Side-chain swaps in a minibinder against a bacterial NusG-like domain

The starting design was a 93-residue minibinder that lay across a bacterial NusG-like N-terminal domain-containing protein, touching it with two helices, their connecting loop and a C-terminal tail. All structures and binding outcomes here are computed predictions rather than measurements.

Target: MYKWYVLYCNSQDIQRISRRTEDLGVEVFCPRYIKVTPRTDCRAVRQEEKPLFPSYLFLRFDVNVVHTSTITSIPGAHGFVSFGAAPCTVPESVITAIECARLLALNPDEDIFECRNISPDLLLKIQELSQIRTPLQRQVAFSRLLQNQ

Starting design: SDNLTPEQKEELRAMGIFLFLLREHKRVLEEDLQETLDLQEEAGDKYEDVFEMVKEMLRRQIRFLQRMIKKLEKAMRKMSPNIQDFMFFVRGQ

In silico complex, binder last:
Amino acid sequence: MYKWYVLYCNSQDIQRISRRTEDLGVEVFCPRYIKVTPRTDCRAVRQEEKPLFPSYLFLRFDVNVVHTSTITSIPGAHGFVSFGAAPCTVPESVITAIECARLLALNPDEDIFECRNISPDLLLKIQELSQIRTPLQRQVAFSRLLQNQ
Amino acid sequence: SDNLTPEQKEELRAMGIFLFLLREHKRVLEEDLQETLDLQEEAGDKYEDVFEMVKEMLRRQIRFLQRMIKKLEKAMRKMSPNIQDFMFFVRGQ
Repeated sequence: MYKWYVLYCNSQDIQRISRRTEDLGVEVFCPRYIKVTPRTDCRAVRQEEKPLFPSYLFLRFDVNVVHTSTITSIPGAHGFVSFGAAPCTVPESVITAIECARLLALNPDEDIFECRNISPDLLLKIQELSQIRTPLQRQVAFSRLLQNQ
Repeated sequence: SDNLTPEQKEELRAMGIFLFLLREHKRVLEEDLQETLDLQEEAGDKYEDVFEMVKEMLRRQIRFLQRMIKKLEKAMRKMSPNIQDFMFFVRGQ
């Protein structure tokens, strides 16, 4: 059964490890954000794309098809985030919530590059999740639980 | 602490991973804010409007993450009141 896991790895090796795991048939999710830094020498900002979670990759695979040891043997891969004896699985709704939380945390009223690709109606659909099984509405179910608890 | 079904334990673990990740990104943004403050000290009074814009953007993002973290912590404690720490380990270190 295909499930999501979180790999801890060297931040400088993220792209190489992503390609190596993709070659194994693993789906890779590496969310990023735009780091905005004021310049001190002119009236401007520097924008730089950075990993949302430095040193972490989200990997979707079946452990019976691709063993975790095959992935952790890749140079720069250190291990899977675990709770107790086994690697933690991440529900797909959490993956979607990470994407939505990143965009919601970037103020949509500001001219921020990536915020404008997510409509405010995503929040409106959160209450319809129990009745509608669209991928988008299901994707934010966990995020709504977090915001309302 | 053993009142949970296997499904509830899996949900708690998923919530715990999300909490860990929210805390990690909040730390990243706090570092970005500190860097902005350090650059503002270096720049003196120059370009104050740009610095204030970036600081406010970061503060809004950090406040949003803190609210999510608080709500998630509350939900997890309701589910398992005896959890003292939501710590995760990296296997293979």

In the binder's first helix, I17, F18, F20 and L21 covered a hydrophobic patch that included target F53, Y56, F58, V90 and V94. Farther along, binder D32 and E35 formed salt bridges with target K35. The connecting loop and second helix met target V36 through R43, while the tail made backbone hydrogen bonds with target F80 and S82. Each candidate was made from, and compared with, the best design so far, called the template.

1. D32E+F88Y changed two distant sites. Binder D32 had hydrogen-bonded to target Y33 and paired with K35, while binder F88 had rested on target V81, F83 and C88. The pair was predicted to be neutral and was not kept. In a shifted pose, E32 retained the hydrogen bond but lost the salt bridge, and Y88 only grazed the target. New contacts elsewhere may have compensated.

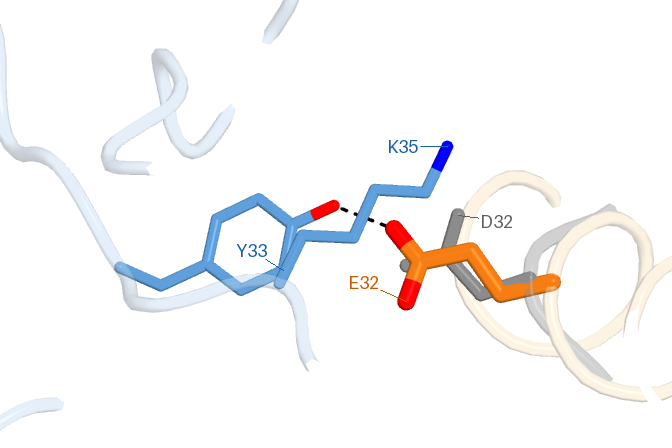
D32E, with the old side chain in gray, the new one in orange, and target Y33 and K35 in blue. In every panel, a dashed line is a polar contact in that particular model; the text follows the consensus of the predictions, so the two can differ.

2. In Y47H+R91P, the outgoing tyrosine had lain along target T40 through R43, and the arginine had touched target S82 and hydrogen-bonded to the backbone of F80 and G84. The predicted effect was positive, and this candidate became the template. H47 touched target C42 and R43, and P91 sat against target G79 and F80. The pose shifted, adding contacts such as a hydrogen bond from binder Q61 to the backbone of target A105. Better overall seating may explain the gain, though neither swap was tested alone.

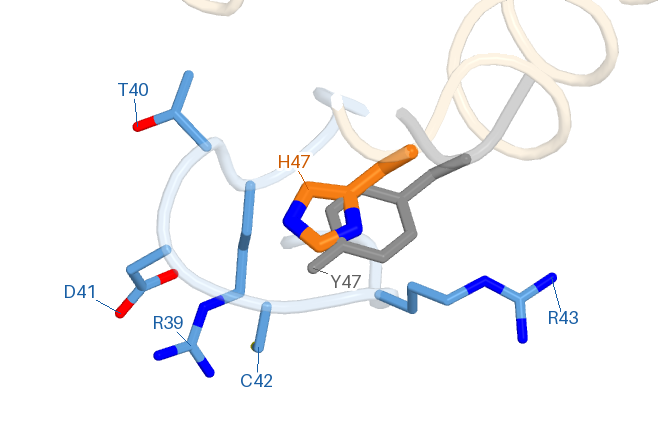
Y47H beside target R39 through R43.

3. F20L replaced a first-helix ring that had leaned on target Y56. The swap was predicted to be neutral, leaving the template unchanged. L20 touched target Y56 and V81, suggesting that an aliphatic side chain could cover this surface about as well as an aromatic one.

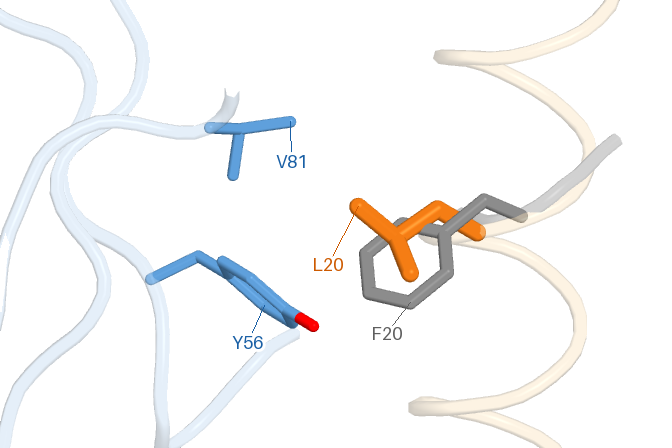
F20L with target Y56 and V81.

4. H47Q exchanged the loop histidine lying against target C42 and R43. No appreciable change was predicted, so histidine stayed. Q47 touched target T40 and C42 and hydrogen-bonded to the backbone of R43, but binder Q61 lost its hydrogen bond, perhaps an even trade.

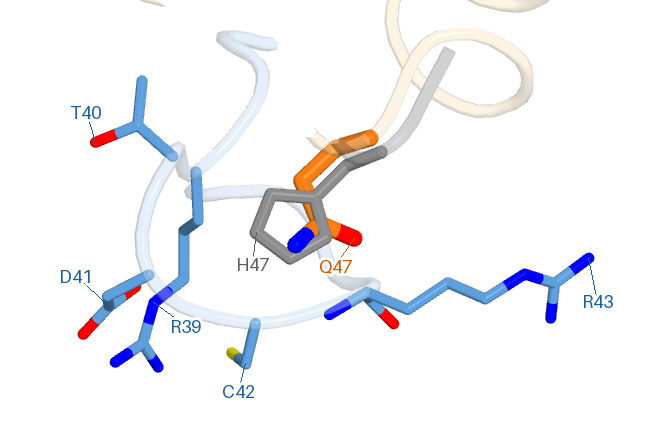
H47Q next to the target loop from R39 to R43.

5. M87E+F89V altered the tail, where M87 had brushed target F83 and F89 had shared a backbone hydrogen bond with target S82. The predicted effect was neutral, and neither swap was retained. E87 stayed at the fringe and V89 preserved the bond, as suits an interaction made through the main chain.

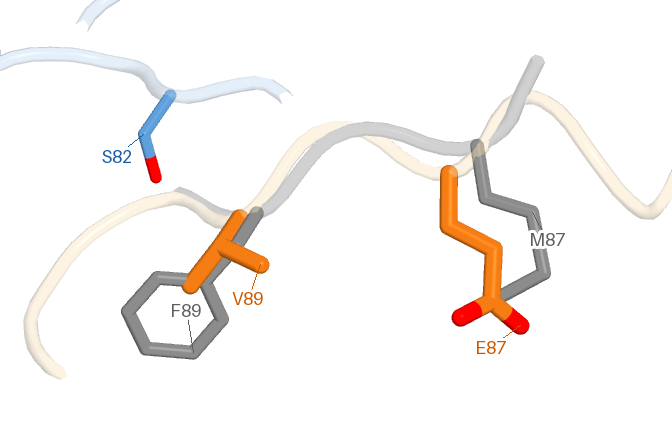
F89V and M87E near target S82.

6. H25M removed a histidine that had touched target Y33, L52 and F53 and hydrogen-bonded to the L52 backbone. This candidate was predicted to be neutral and was set aside. M25 lay against target L52, F53 and R102, where nonpolar packing may have offset the missing bond.

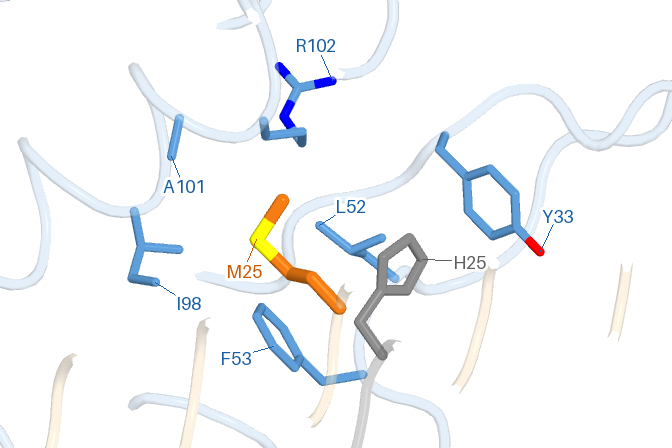
H25M among target Y33, L52, F53 and R102.

7. D32P+F64L changed both helices. D32 had engaged target Y33 and K35, whereas F64 had only skimmed target A101. The pair was predicted to destabilize the complex severely and was dropped. P32 still touched target K35 but made neither polar interaction, and L64 met target I118 in a shifted pose. Proline lacks the backbone NH that a helix needs, so distortion of the first helix is a plausible cause, although the swaps were not separated.

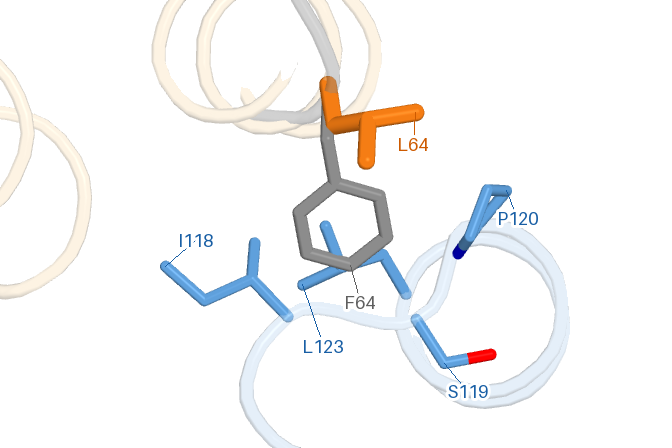
F64L with target I118, S119, P120 and L123, the old binder laid onto the new pose.

8. L21F enlarged a first-helix residue that had rested on target F53 and F58. It was predicted to stabilize the complex and entered the template. F21 kept both partners and also reached target V6, Y56 and I98. The larger ring probably filled this aromatic, hydrophobic pocket more completely, outweighing losses that included the hydrogen bond from binder H25.

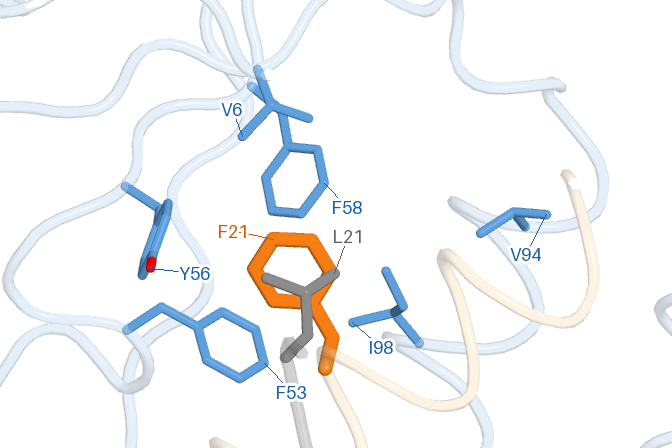
L21F amid target V6, F53, Y56, F58, V94 and I98.

9. L29Y+T36W placed aromatic rings where leucine had touched target Y33 and threonine had touched target P38. Predicted binding was essentially unchanged, and the template stood. Y29 kept the same partner, while W36 spread over target V36, T37, P38 and V45 and hydrogen-bonded to the V36 backbone. However, the pose shifted and binder F51 and V54 left target P38, possibly cancelling the gain.

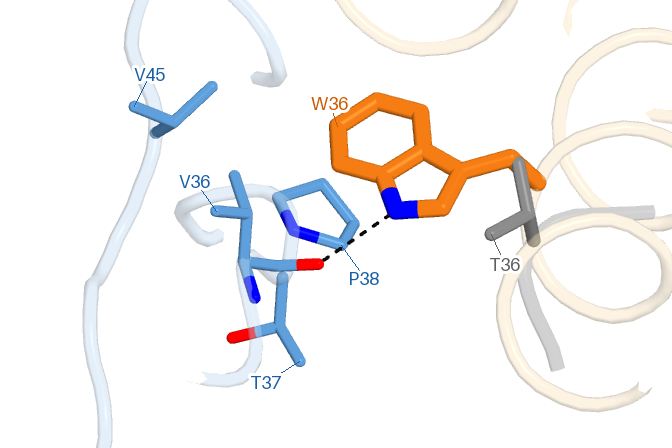
T36W with target V36, T37, P38 and V45.

10. F88V+P91Y replaced tail residues, of which F88 had contacted target V81 and F83, and binder P91 had contacted target Y8 and G79 through V81. The combination was predicted to be neutral and was not adopted. Neither new residue held a lasting contact with the target, so the contacts did not explain why the loss was tolerated.

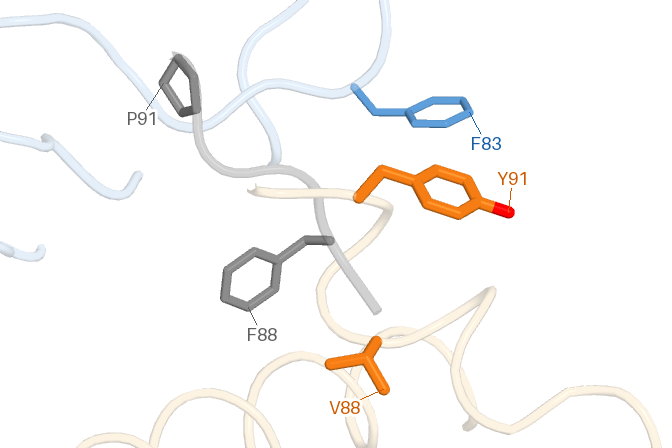
P91Y and F88V with target F83, the old binder superimposed on the new pose.

11. In E35Y+M57Q, the glutamate had formed a salt bridge with target K35 and the methionine had lain on target V36. The predicted effect was negligible, and both original residues stayed. Y35 settled on target T37, while Q57 only brushed target L106 and P108. The salt bridge seemed dispensable, at least in this combination.

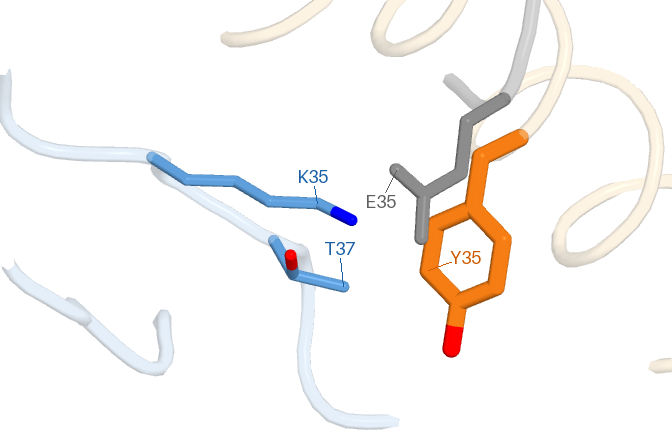
E35Y beside target K35 and T37.

12. F18D put an acid in place of a ring that had covered target A97, I98 and A101. It was predicted to be neutral and went no further. D18 touched target R116, which also gained a salt bridge with binder E11. These polar contacts may have made up for the lost hydrophobic cover.

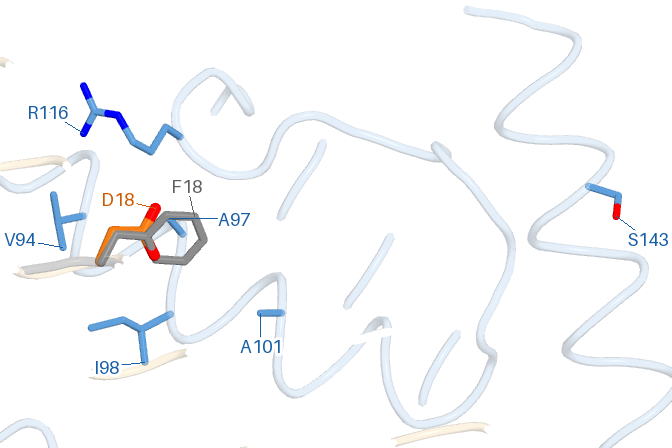
F18D with target A97, I98, A101 and R116.

13. R67N shortened a second-helix residue that had no persistent partner on the target. The prediction was neutral, so arginine remained. N67 found no partner either, which probably explains the indifference.

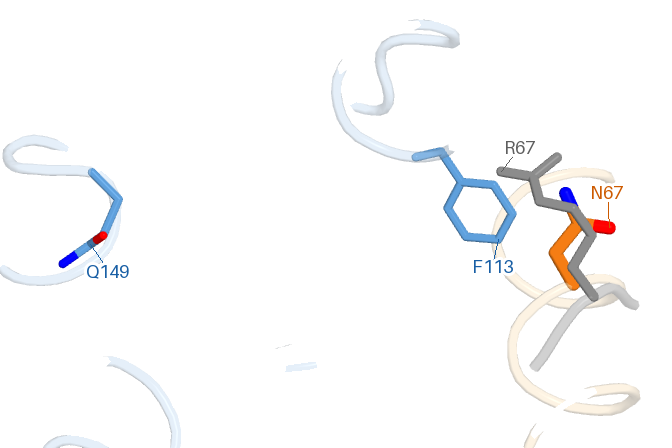
R67N with target F113 and Q149.

14. F64M exchanged a ring resting on target L104 and A105 for a flexible chain. The swap was predicted to leave stability about the same and was not kept. M64 moved to target P108 while binder M68 took over target L104, suggesting that this surface could repack. That tolerance made D32P the likelier culprit in candidate 7, without proving it.

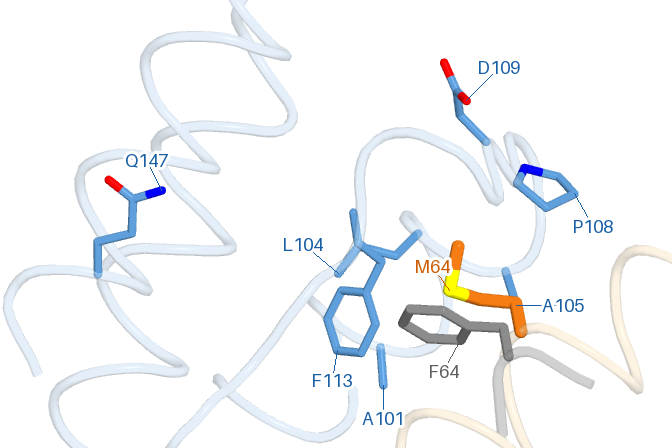
F64M near target L104, A105, P108 and F113.

15. F88P+F89Q removed adjacent tail rings. F88 had sat on target V81 and F83, and F89 had made the backbone hydrogen bond with target S82. Together the swaps were predicted to be beneficial, and both joined the template. P88 and Q89 preserved those interactions, and binder Q61 came to rest on target A105. So small a change in contacts explained little. A stiffer tail or less exposed hydrophobic surface might have helped, but neither swap could be credited alone.

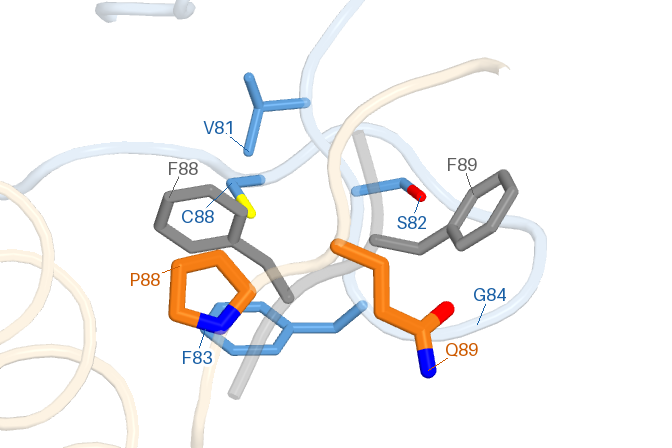
F88P and F89Q alongside target V81 through G84 and C88.

16. F18L+Q89N shortened the residue covering target A97, I98 and A101 and the one bonded to target S82. With a neutral predicted effect, the pair was passed over. L18 retained only target A97, and N89 kept the backbone bond. A new salt bridge between binder R67 and target E110 may have balanced the reduced packing.

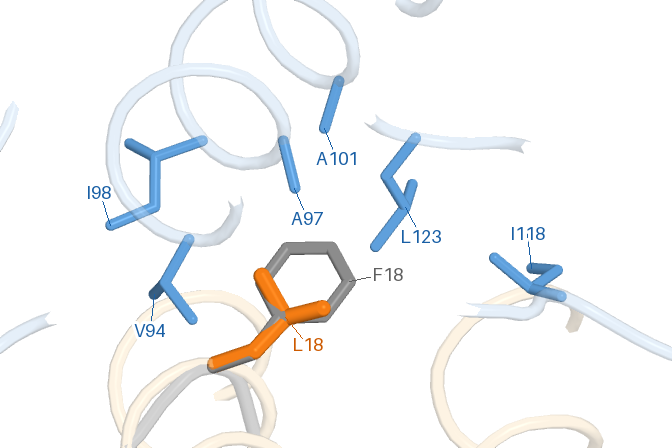
F18L with target V94, A97, I98 and A101.

17. E24Q+Q61R made the binder's charge more positive at sites where E24 had touched target F53 and Y56, and Q61 had touched target A105. The candidate was predicted to be neutral and did not replace the template. Q24 kept only target F53, while R61 spanned target A105 and L106. Neither formed a salt bridge, so charge may have mattered little here.

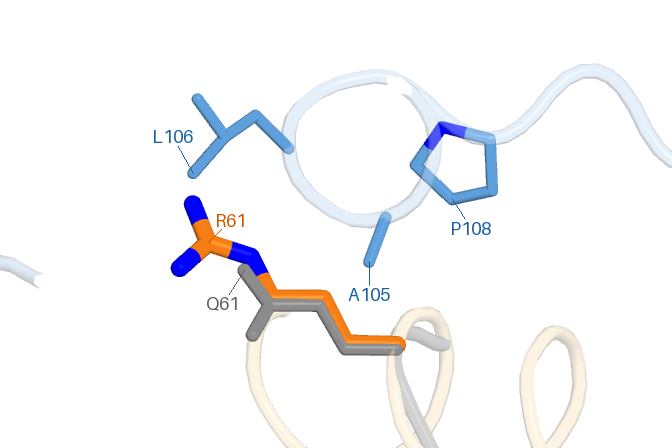
Q61R beside target A105, L106 and P108.

The best design of the series was candidate 15, which carried L21F+Y47H+F88P+F89Q+R91P and was predicted to bind far better than the start.

Final design: SDNLTPEQKEELRAMGIFLFFLREHKRVLEEDLQETLDLQEEAGDKHEDVFEMVKEMLRRQIRFLQRMIKKLEKAMRKMSPNIQDFMPQVPGQ

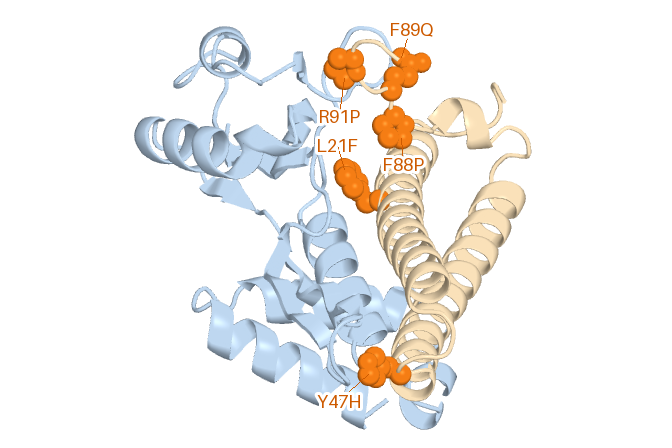
The final complex, with the target in pale blue, the binder in pale orange and side chains that differ from the start as orange spheres.

Against this target, the predictions favored a large aromatic side chain at binder position 21, filling the pocket of target V6, F53, Y56, F58 and I98. Phenylalanine there was the only predicted gain traced to a single swap. Hydrophobic binder residues 17, 18 and 20 surrounded it, though position 20 accepted leucine and position 18 even aspartate. Farther along, an acid at binder position 32 suited target Y33 and K35, histidine or glutamine at 47 suited the loop around target C42, and nonpolar binder residues 50, 51 and 54 covered target P38.

In the tail, the predictions favored combinations with proline at binder positions 88 and 91 and a polar residue at 89, whose backbone bond to target S82 accommodated varied side chains. They argued most strongly against D32P+F64L, probably a warning to keep proline out of the first helix. Extra bulk at binder positions 29 and 36 brought no predicted benefit, so a new contact is best judged together with the contacts it displaces.